Side-chain preferences of a minibinder against a bacterial dehydratase

An arginine, flanked on neighboring helical turns by two more, marks the site studied here on the putative pterin-4-alpha-carbinolamine dehydratase of Corynebacterium tapiri. Beside this positively charged row lie a loop and the target's N-terminal segment. An 89-residue minibinder faces the site mainly with its helices 2 and 4. All structures and binding effects described here are inferred by computation, not observed in experiments.

Target sequence: MPPRLRGMTAEDLGAFEEVDGLLVADFETTDFNQGVKFVVAIGEAADKADHHPDVLLAYNSVTVTLKSHDVDAITSRDHRMARTITELHSAL

Starting binder: QNKYEEAYEILKLLLSSNLSKFSLKELEMLFSQVAQAFEKAIEEGLSKKDADIFINTVEEKYKEISKYLSEKQKKIFKALIEDLKEIRN

Here is the predicted structure of the unmutated complex.
Amino acid sequence: MPPRLRGMTAEDLGAFEEVDGLLVADFETTDFNQGVKFVVAIGEAADKADHHPDVLLAYNSVTVTLKSHDVDAITSRDHRMARTITELHSAL
Amino acid sequence: QNKYEEAYEILKLLLSSNLSKFSLKELEMLFSQVAQAFEKAIEEGLSKKDADIFINTVEEKYKEISKYLSEKQKKIFKALIEDLKEIRN
Repeated sequence: MPPRLRGMTAEDLGAFEEVDGLLVADFETTDFNQGVKFVVAIGEAADKADHHPDVLLAYNSVTVTLKSHDVDAITSRDHRMARTITELHSAL
Repeated sequence: QNKYEEAYEILKLLLSSNLSKFSLKELEMLFSQVAQAFEKAIEEGLSKKDADIFINTVEEKYKEISKYLSEKQKKIFKALIEDLKEIRN
């Protein structure tokens, strides 16, 4: 009998959801400057991991999109970055 | 149970599965769970020796089956291996 694989959970994806083959999260922020600080933290984590999301900074939100451009698929690195970014937001 | 049991259970699943028959979605789910369980084990004190054994075991599985994998499956598998090495560091 083949082993069973459990489905993905909120623990696996953090604040991200899969939309059309991408991981997407929309993070609420209190003001524009908190968004700028959040984007800086995302940038530092992305450079450390050598894995970079697309980021949209708006007045009271930051929208983050992840995929692995090399493989046109979602990888374990995408899922791990999603959890890292979720934690960065919760620490603001 | 054992505090590293989740990591070794998911590793066992990886080793016992016919990965070439997995859909890309099934591989994405499995590999994310492997990396997450490995990361948790590292955080909970898994030794460097055992971390290296875990990584080597995954690498040996890749070497064994890579000729049966599609190009997308290979890339996702290699991305897992690189992710595990980053987690260890």

At the outset, binder Glu39, Asp83 and Glu86 form salt bridges with the row, which comprises target Arg77, Arg80 and Arg83. A script makes each new design by substituting residues in the parent, the best binder so far.

The first design combines Glu26→Ile, Glu28→Asp and Phe31→Leu in helix 2. Glu28 rests against target Ile74 and hydrogen-bonds to its backbone, despite the nearby negative charge of target Glu18; Glu26 and Phe31 only graze target Leu5 and Ser76, respectively. Predicted binding is greatly reduced, and no reliable pose emerges. Aspartate may be too short to reach the backbone, though the other substitutions could also be responsible.

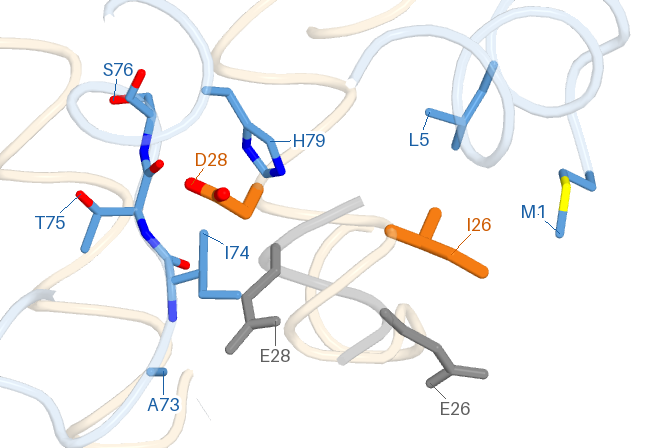
Glu28→Asp and Glu26→Ile near target Ile74 and Leu5, with old side chains gray, new ones orange and target residues blue. These views use one predicted model apiece and draw its polar contacts as dashes; the description keeps to bonds found in a majority of the models.

Ser32→Gly, Gln33→Gly and Gln36→Val alter the middle of helix 2. Ser32 hydrogen-bonds to target His79, Gln33 to the backbone of target Arg6, and Gln36 to that of target Glu11. This design is predicted to bind far better and becomes the parent. The binder shifts, with Val36 settling against target His79 and Arg80 and the glycines making little contact. Smaller side chains probably let the helix seat more closely, outweighing the lost hydrogen bonds, but their separate contributions are unknown.

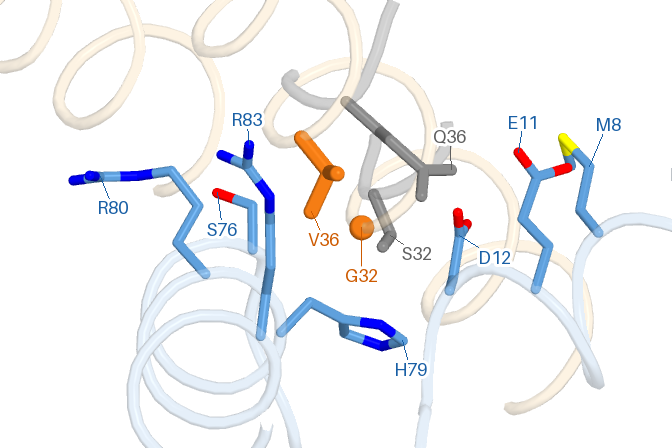
Gln36→Val and Ser32→Gly with target His79, Arg80 and Arg83.

Glu39→Asp shortens a helix 2 side chain that now forms salt bridges with target Arg80 and Arg83. The substitution is predicted to destabilize the complex. Asp39 keeps only the bridge to Arg80, and binder Lys40 and Glu43 also lose contacts with Arg83. The shorter acid may be unable to span both arginines.

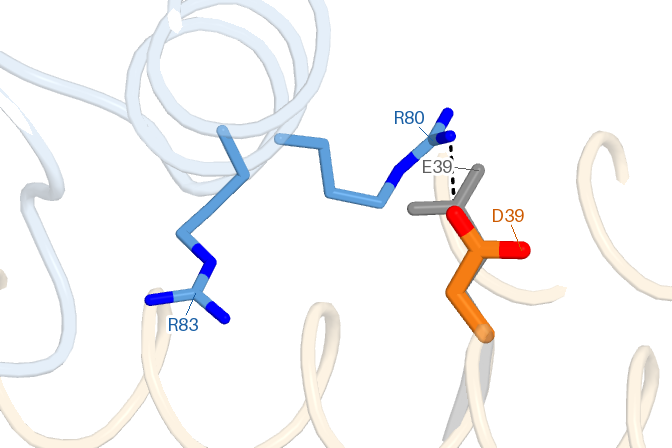
Glu39→Asp beside target Arg80 and Arg83.

In helix 4, Ala79→Val enlarges a residue lying against target Thr75. Predicted binding is improved, and the valine is carried forward. It touches target Arg77 as well as Thr75, and binder Lys75 gains contact with target Val71, although binder Asp83 gives up some interactions. The branched side chain plausibly fills space that alanine leaves empty.

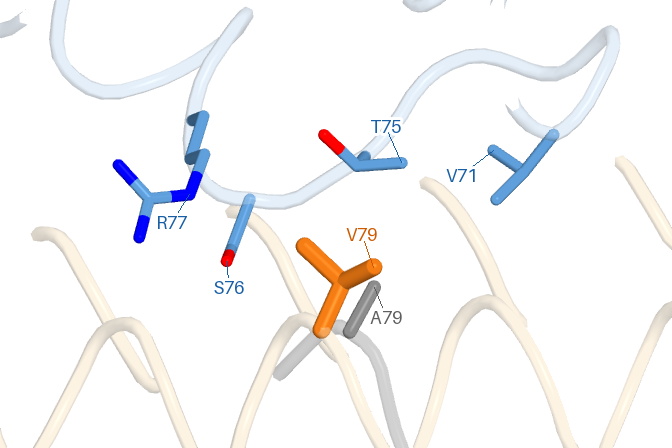
Ala79→Val with target Val71, Thr75 and Arg77.

Glu26→Ser, Ala35→Phe and Val36→Gly return to helix 2. Glu26 skims target Pro2 and Leu5, Ala35 sits against target Arg80, and Val36 contacts target Asp12, His79 and Arg80. The design is predicted to bind much worse, with no dependable pose. Phenylalanine may crowd the arginine, while glycine removes the valine's packing and could loosen the helix.

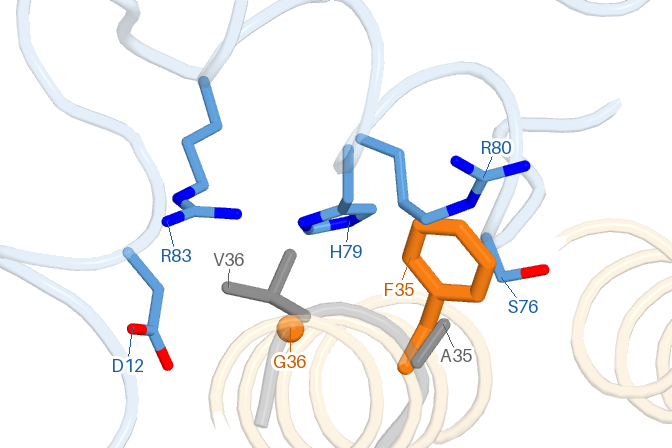
Ala35→Phe and Val36→Gly, laid onto the parent's pose, with target Asp12, His79 and Arg80.

The next design carries Lys25→Ser, Leu27→Val and Met29→Asn, early in helix 2. Lys25 forms a salt bridge with target Glu18, Leu27 has no consistent target partner, and Met29 lies against target Met1, Thr9 and Leu13. The design is predicted to bind better, so all three substitutions enter the parent. Ser25 hydrogen-bonds to target Glu18, while Asn29 bonds to the backbone of target Met8 through both its side chain and its main chain. Satisfying that segment's polar backbone is a likely benefit, although no substitution is tested alone.

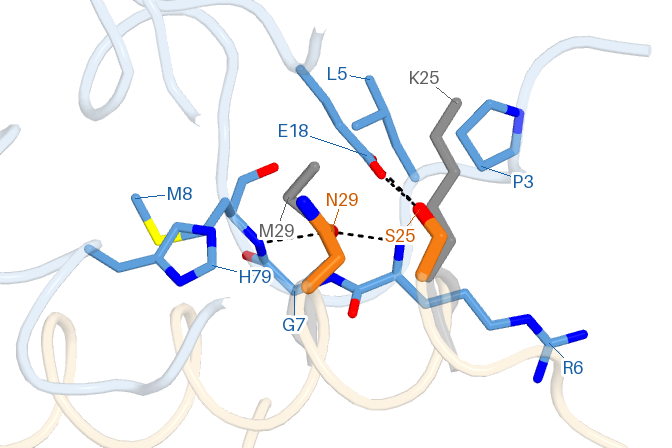
Met29→Asn and Lys25→Ser with target Met8 and Glu18.

Ser17→Asp places a charge in a binder loop, at a position without lasting target contact. Predicted binding is essentially unchanged, and the parent stays. The aspartate finds no steady partner either, which probably explains the indifference, although binder Val36 loses contact with target His79.

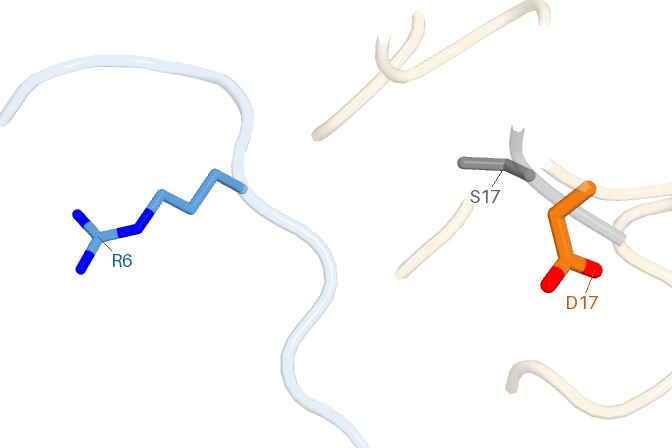
Ser17→Asp with target Arg6.

Leu30→Tyr, Glu39→Thr and Glu82→Gln span helices 2 and 4. Leu30 touches target Arg6 and shares a backbone hydrogen bond with it, Glu39 bridges target Arg80 and Arg83, and Glu82 pairs with target Arg77. The design is predicted to bind about as well as the parent and is not adopted. Thr39 and Gln82 scarcely reach the arginines, but Tyr30 and binder Leu19 now lie against target Leu5. The added nonpolar contact may offset the lost salt bridges.

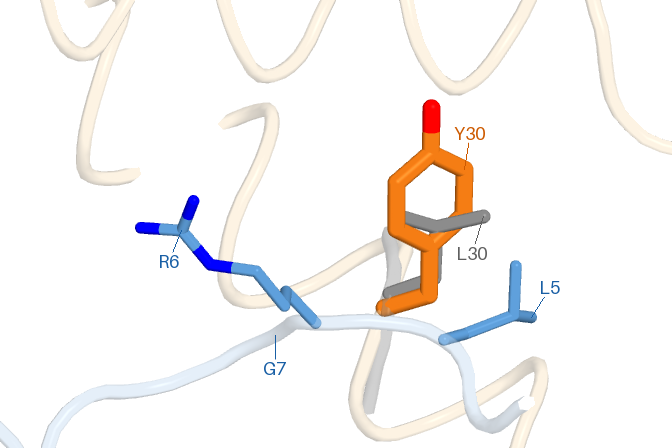
Leu30→Tyr beside target Leu5, Arg6 and Gly7.

Ser25→Lys, Asn29→Phe and Gly32→Ser all fall in helix 2. Ser25 bonds to target Glu18 and Asn29 to the target Met8 backbone, while Gly32 brushes target Met8, Ser76 and His79. Together they are predicted to destabilize the complex strongly. Ser32 regains its hydrogen bond to His79, but Lys25 hardly meets Glu18, and Phe29 rests on target Thr9 without the bonds to Met8. Losing those bonds is a plausible cause, and serine may also hinder the helix's close approach.

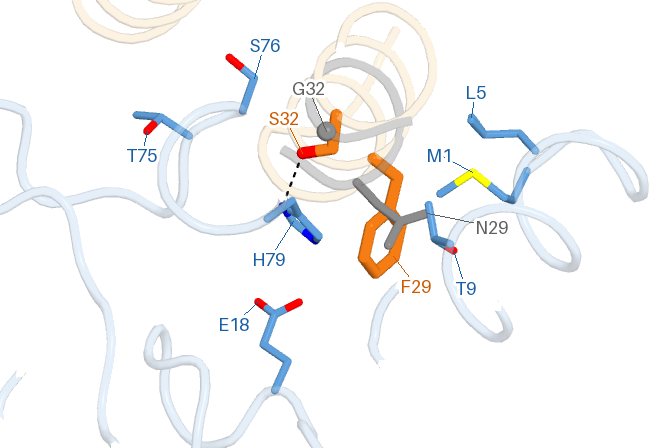
Asn29→Phe and Gly32→Ser with target Thr9, Ser76 and His79.

Another helix 2 design combines Glu28→Leu, Asn29→Phe and Val36→Gln. In the parent, Glu28 and Asn29 bond to the backbones of target Ile74 and Met8, and Val36 nestles among target Met8, Asp12, His79, Arg80 and Arg83. Predicted binding is sharply reduced, and the binder cannot be placed with confidence. Neither the leucine nor the phenylalanine side chain can hydrogen-bond, and glutamine may fit poorly in the valine's niche.

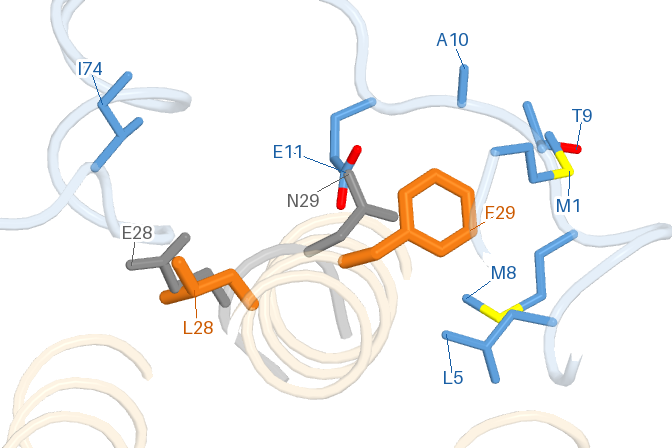
Asn29→Phe and Glu28→Leu with target Met8, Thr9 and Ile74.

Glu86→Gln neutralizes a helix 4 residue that forms a salt bridge with target Arg77. Predicted binding is about the same, so the parent keeps its glutamate. Gln86 hydrogen-bonds to the same arginine, while binder Leu13 loses contact with target Arg6. A neutral polar partner seems sufficient here, perhaps because other binder acids remain nearby.

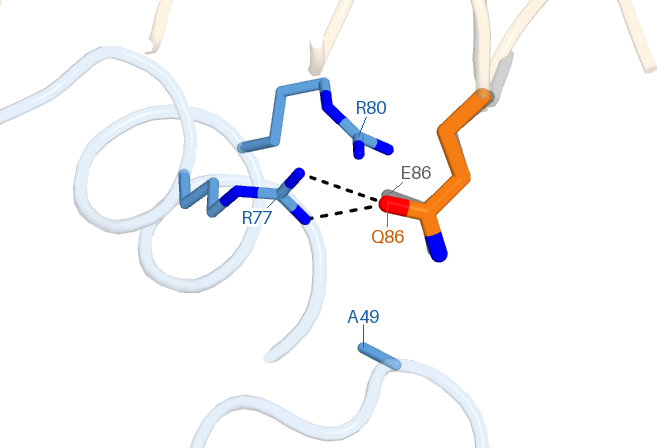
Glu86→Gln with target Arg77 and Arg80.

Asn29→Trp, Ala35→Asp and Glu82→Arg replace residues that respectively bond to the target Met8 backbone, touch target Arg80 and pair with target Arg77. This combination is predicted to bind far worse and yields no trustworthy pose. Tryptophan is unlikely to reproduce asparagine's bonding geometry, and an arginine at binder position 82 would face a like charge.

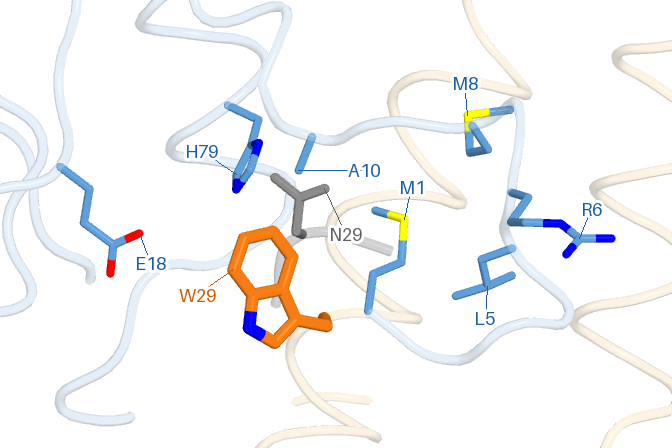
Asn29→Trp with target Leu5, Arg6 and Met8.

The following design introduces Glu28→Tyr, Gly33→Lys and Asp83→Glu. Glu28 holds the target Ile74 backbone, and Gly33 lightly touches target Gly7 and Met8. Asp83, in helix 4, hydrogen-bonds to target Ser76, lies against Arg77 and forms a salt bridge with Arg80. Predicted binding is greatly reduced, leaving the pose uncertain. Every replacement is larger than the original, so crowding is a reasonable explanation.

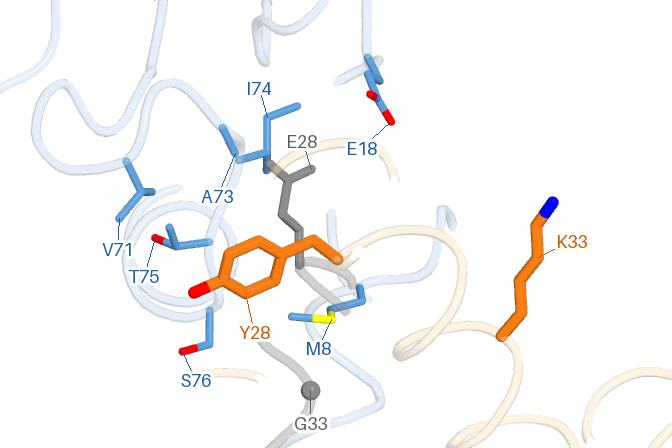
Glu28→Tyr and Gly33→Lys with target Met8, Glu18 and Ile74.

Leu30→Tyr recurs alongside Leu80→Tyr and Asp83→Gln. Leu30 contacts target Arg6, Leu80 in helix 4 grazes target Ser76, and Asp83 engages target Ser76, Arg77 and Arg80. The set is predicted to destabilize the complex severely, and no clear pose results. Since Tyr30 is tolerated in an earlier combination, suspicion falls on helix 4, where bulk is added and the charge facing Arg80 is removed.

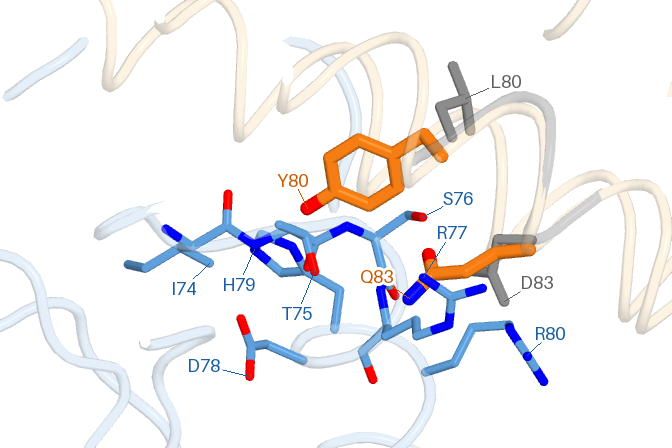
Asp83→Gln and Leu80→Tyr, laid onto the parent's pose, with target Ser76, Arg77 and Arg80.

Glu26→Lys, Gly33→Tyr and Ala35→Trp bring a charge reversal and two aromatic side chains to helix 2. Glu26 only just reaches target Arg6, Gly33 lies by target Gly7 and Met8, and Ala35 meets target Arg80. The design is predicted to bind much worse, without a reliable placement. The rings probably need more room than the closely seated helix allows.

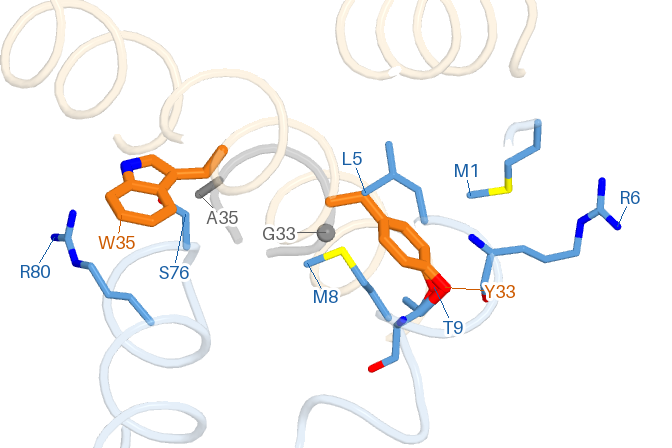
Gly33→Tyr and Ala35→Trp with target Arg6, Met8 and Arg80.

Phe22→Pro, Glu43→Gln and Leu80→Val affect a loop, helix 2 and helix 4, respectively. Phe22 has no regular target contact, Glu43 forms a salt bridge with target Arg83, and Leu80 skims target Ser76. Predicted binding is much reduced. The binder shifts: Gln43 hydrogen-bonds to Arg83 and Val80 rests on Ser76, but binder Asn29 loses its side-chain bond to target Met8, and binder Lys40 its bridge to target Asp12. Besides the lost charge, replacing Phe22 and Leu80 may disturb the binder's own packing.

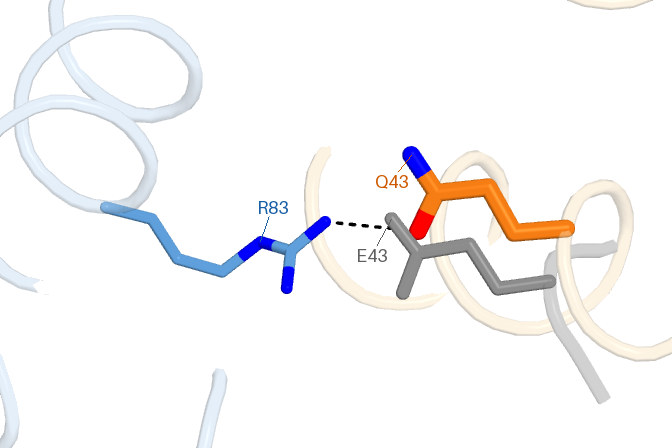
Glu43→Gln beside target Arg83.

In the design with Glu28→Phe, Glu43→Trp and Ile87→Asp, the replaced acids engage target Ile74 and Arg83, and the helix 4 isoleucine lies along target Arg80. The substitutions are predicted to destabilize the complex greatly, and its geometry is unresolved. The aromatic residues presumably forfeit the backbone hydrogen bond and the salt bridge, while aspartate offers less nonpolar surface to the arginine's stem.

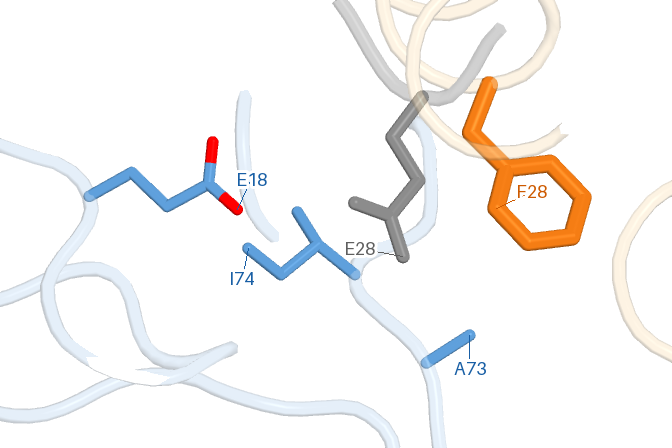
Glu28→Phe, laid onto the parent's pose, with target Glu18, Ala73 and Ile74.

Glu28→Gln, Asn29→Asp and Glu43→Lys redistribute charge along helix 2, at residues that engage target Ile74, Met8 and Arg83, respectively. The design is predicted to bind worse. Gln28 keeps the Ile74 contacts without repelling target Glu18, but Asp29 loses the Met8 bonds and brings its own negative charge near Glu18. Lys43 has no steady partner, and binder Glu39 also lets go of Arg83. These contacts suggest that the cost arises at positions 29 and 43.

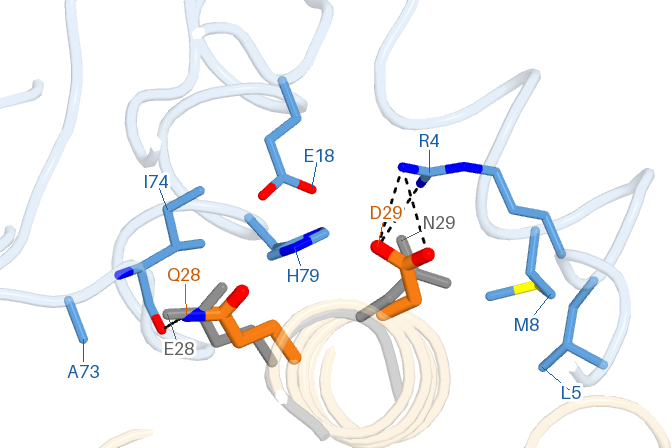
Asn29→Asp and Glu28→Gln with target Met8, Glu18 and Ile74.

The best design overall carries Lys25→Ser, Leu27→Val, Met29→Asn, Ser32→Gly, Gln33→Gly, Gln36→Val and Ala79→Val. It is predicted to bind far better than the starting binder, and its interface is modelled with confidence.

Final binder: QNKYEEAYEILKLLLSSNLSKFSLSEVENLFGGVAVAFEKAIEEGLSKKDADIFINTVEEKYKEISKYLSEKQKKIFKVLIEDLKEIRN

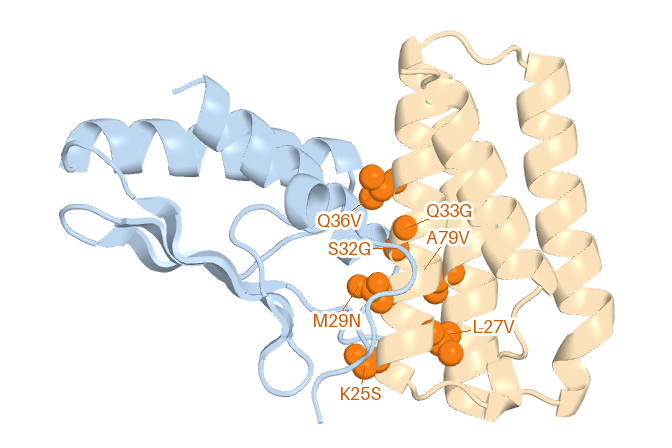
The whole final complex, with the target pale blue, the binder pale orange and side chains that differ from the start as orange spheres.

Against this target, the predictions favor a binder that lines the arginine row with acids. Binder Glu39 and Glu43 serve target Arg83, Glu39 and Asp83 serve target Arg80, and Glu82 and Glu86 serve target Arg77. Reach appears to matter at position 39, where glutamate outperforms aspartate. Not every charge is required, since glutamine suffices at 86, and the acids at 39 and 82 can be lost together when Tyr30 accompanies the change.

Between these charges, the predictions favor compact binder residues: glycine at 32 and 33, alanine at 35, and valine at 36 and 79. They also favor side chains that hydrogen-bond to the target's loop backbones, with binder Asn29 facing target Met8 and binder Glu28, or possibly glutamine, facing target Ile74. Features to avoid are aromatic or other bulky replacements at 28, 29, 33 and 35, an acid at 29, positive charges at 43 and 82, and replacement of Asp83. These cautions come from combined substitutions, so each is less certain than the overall preference for a close fit with well-matched polar partners.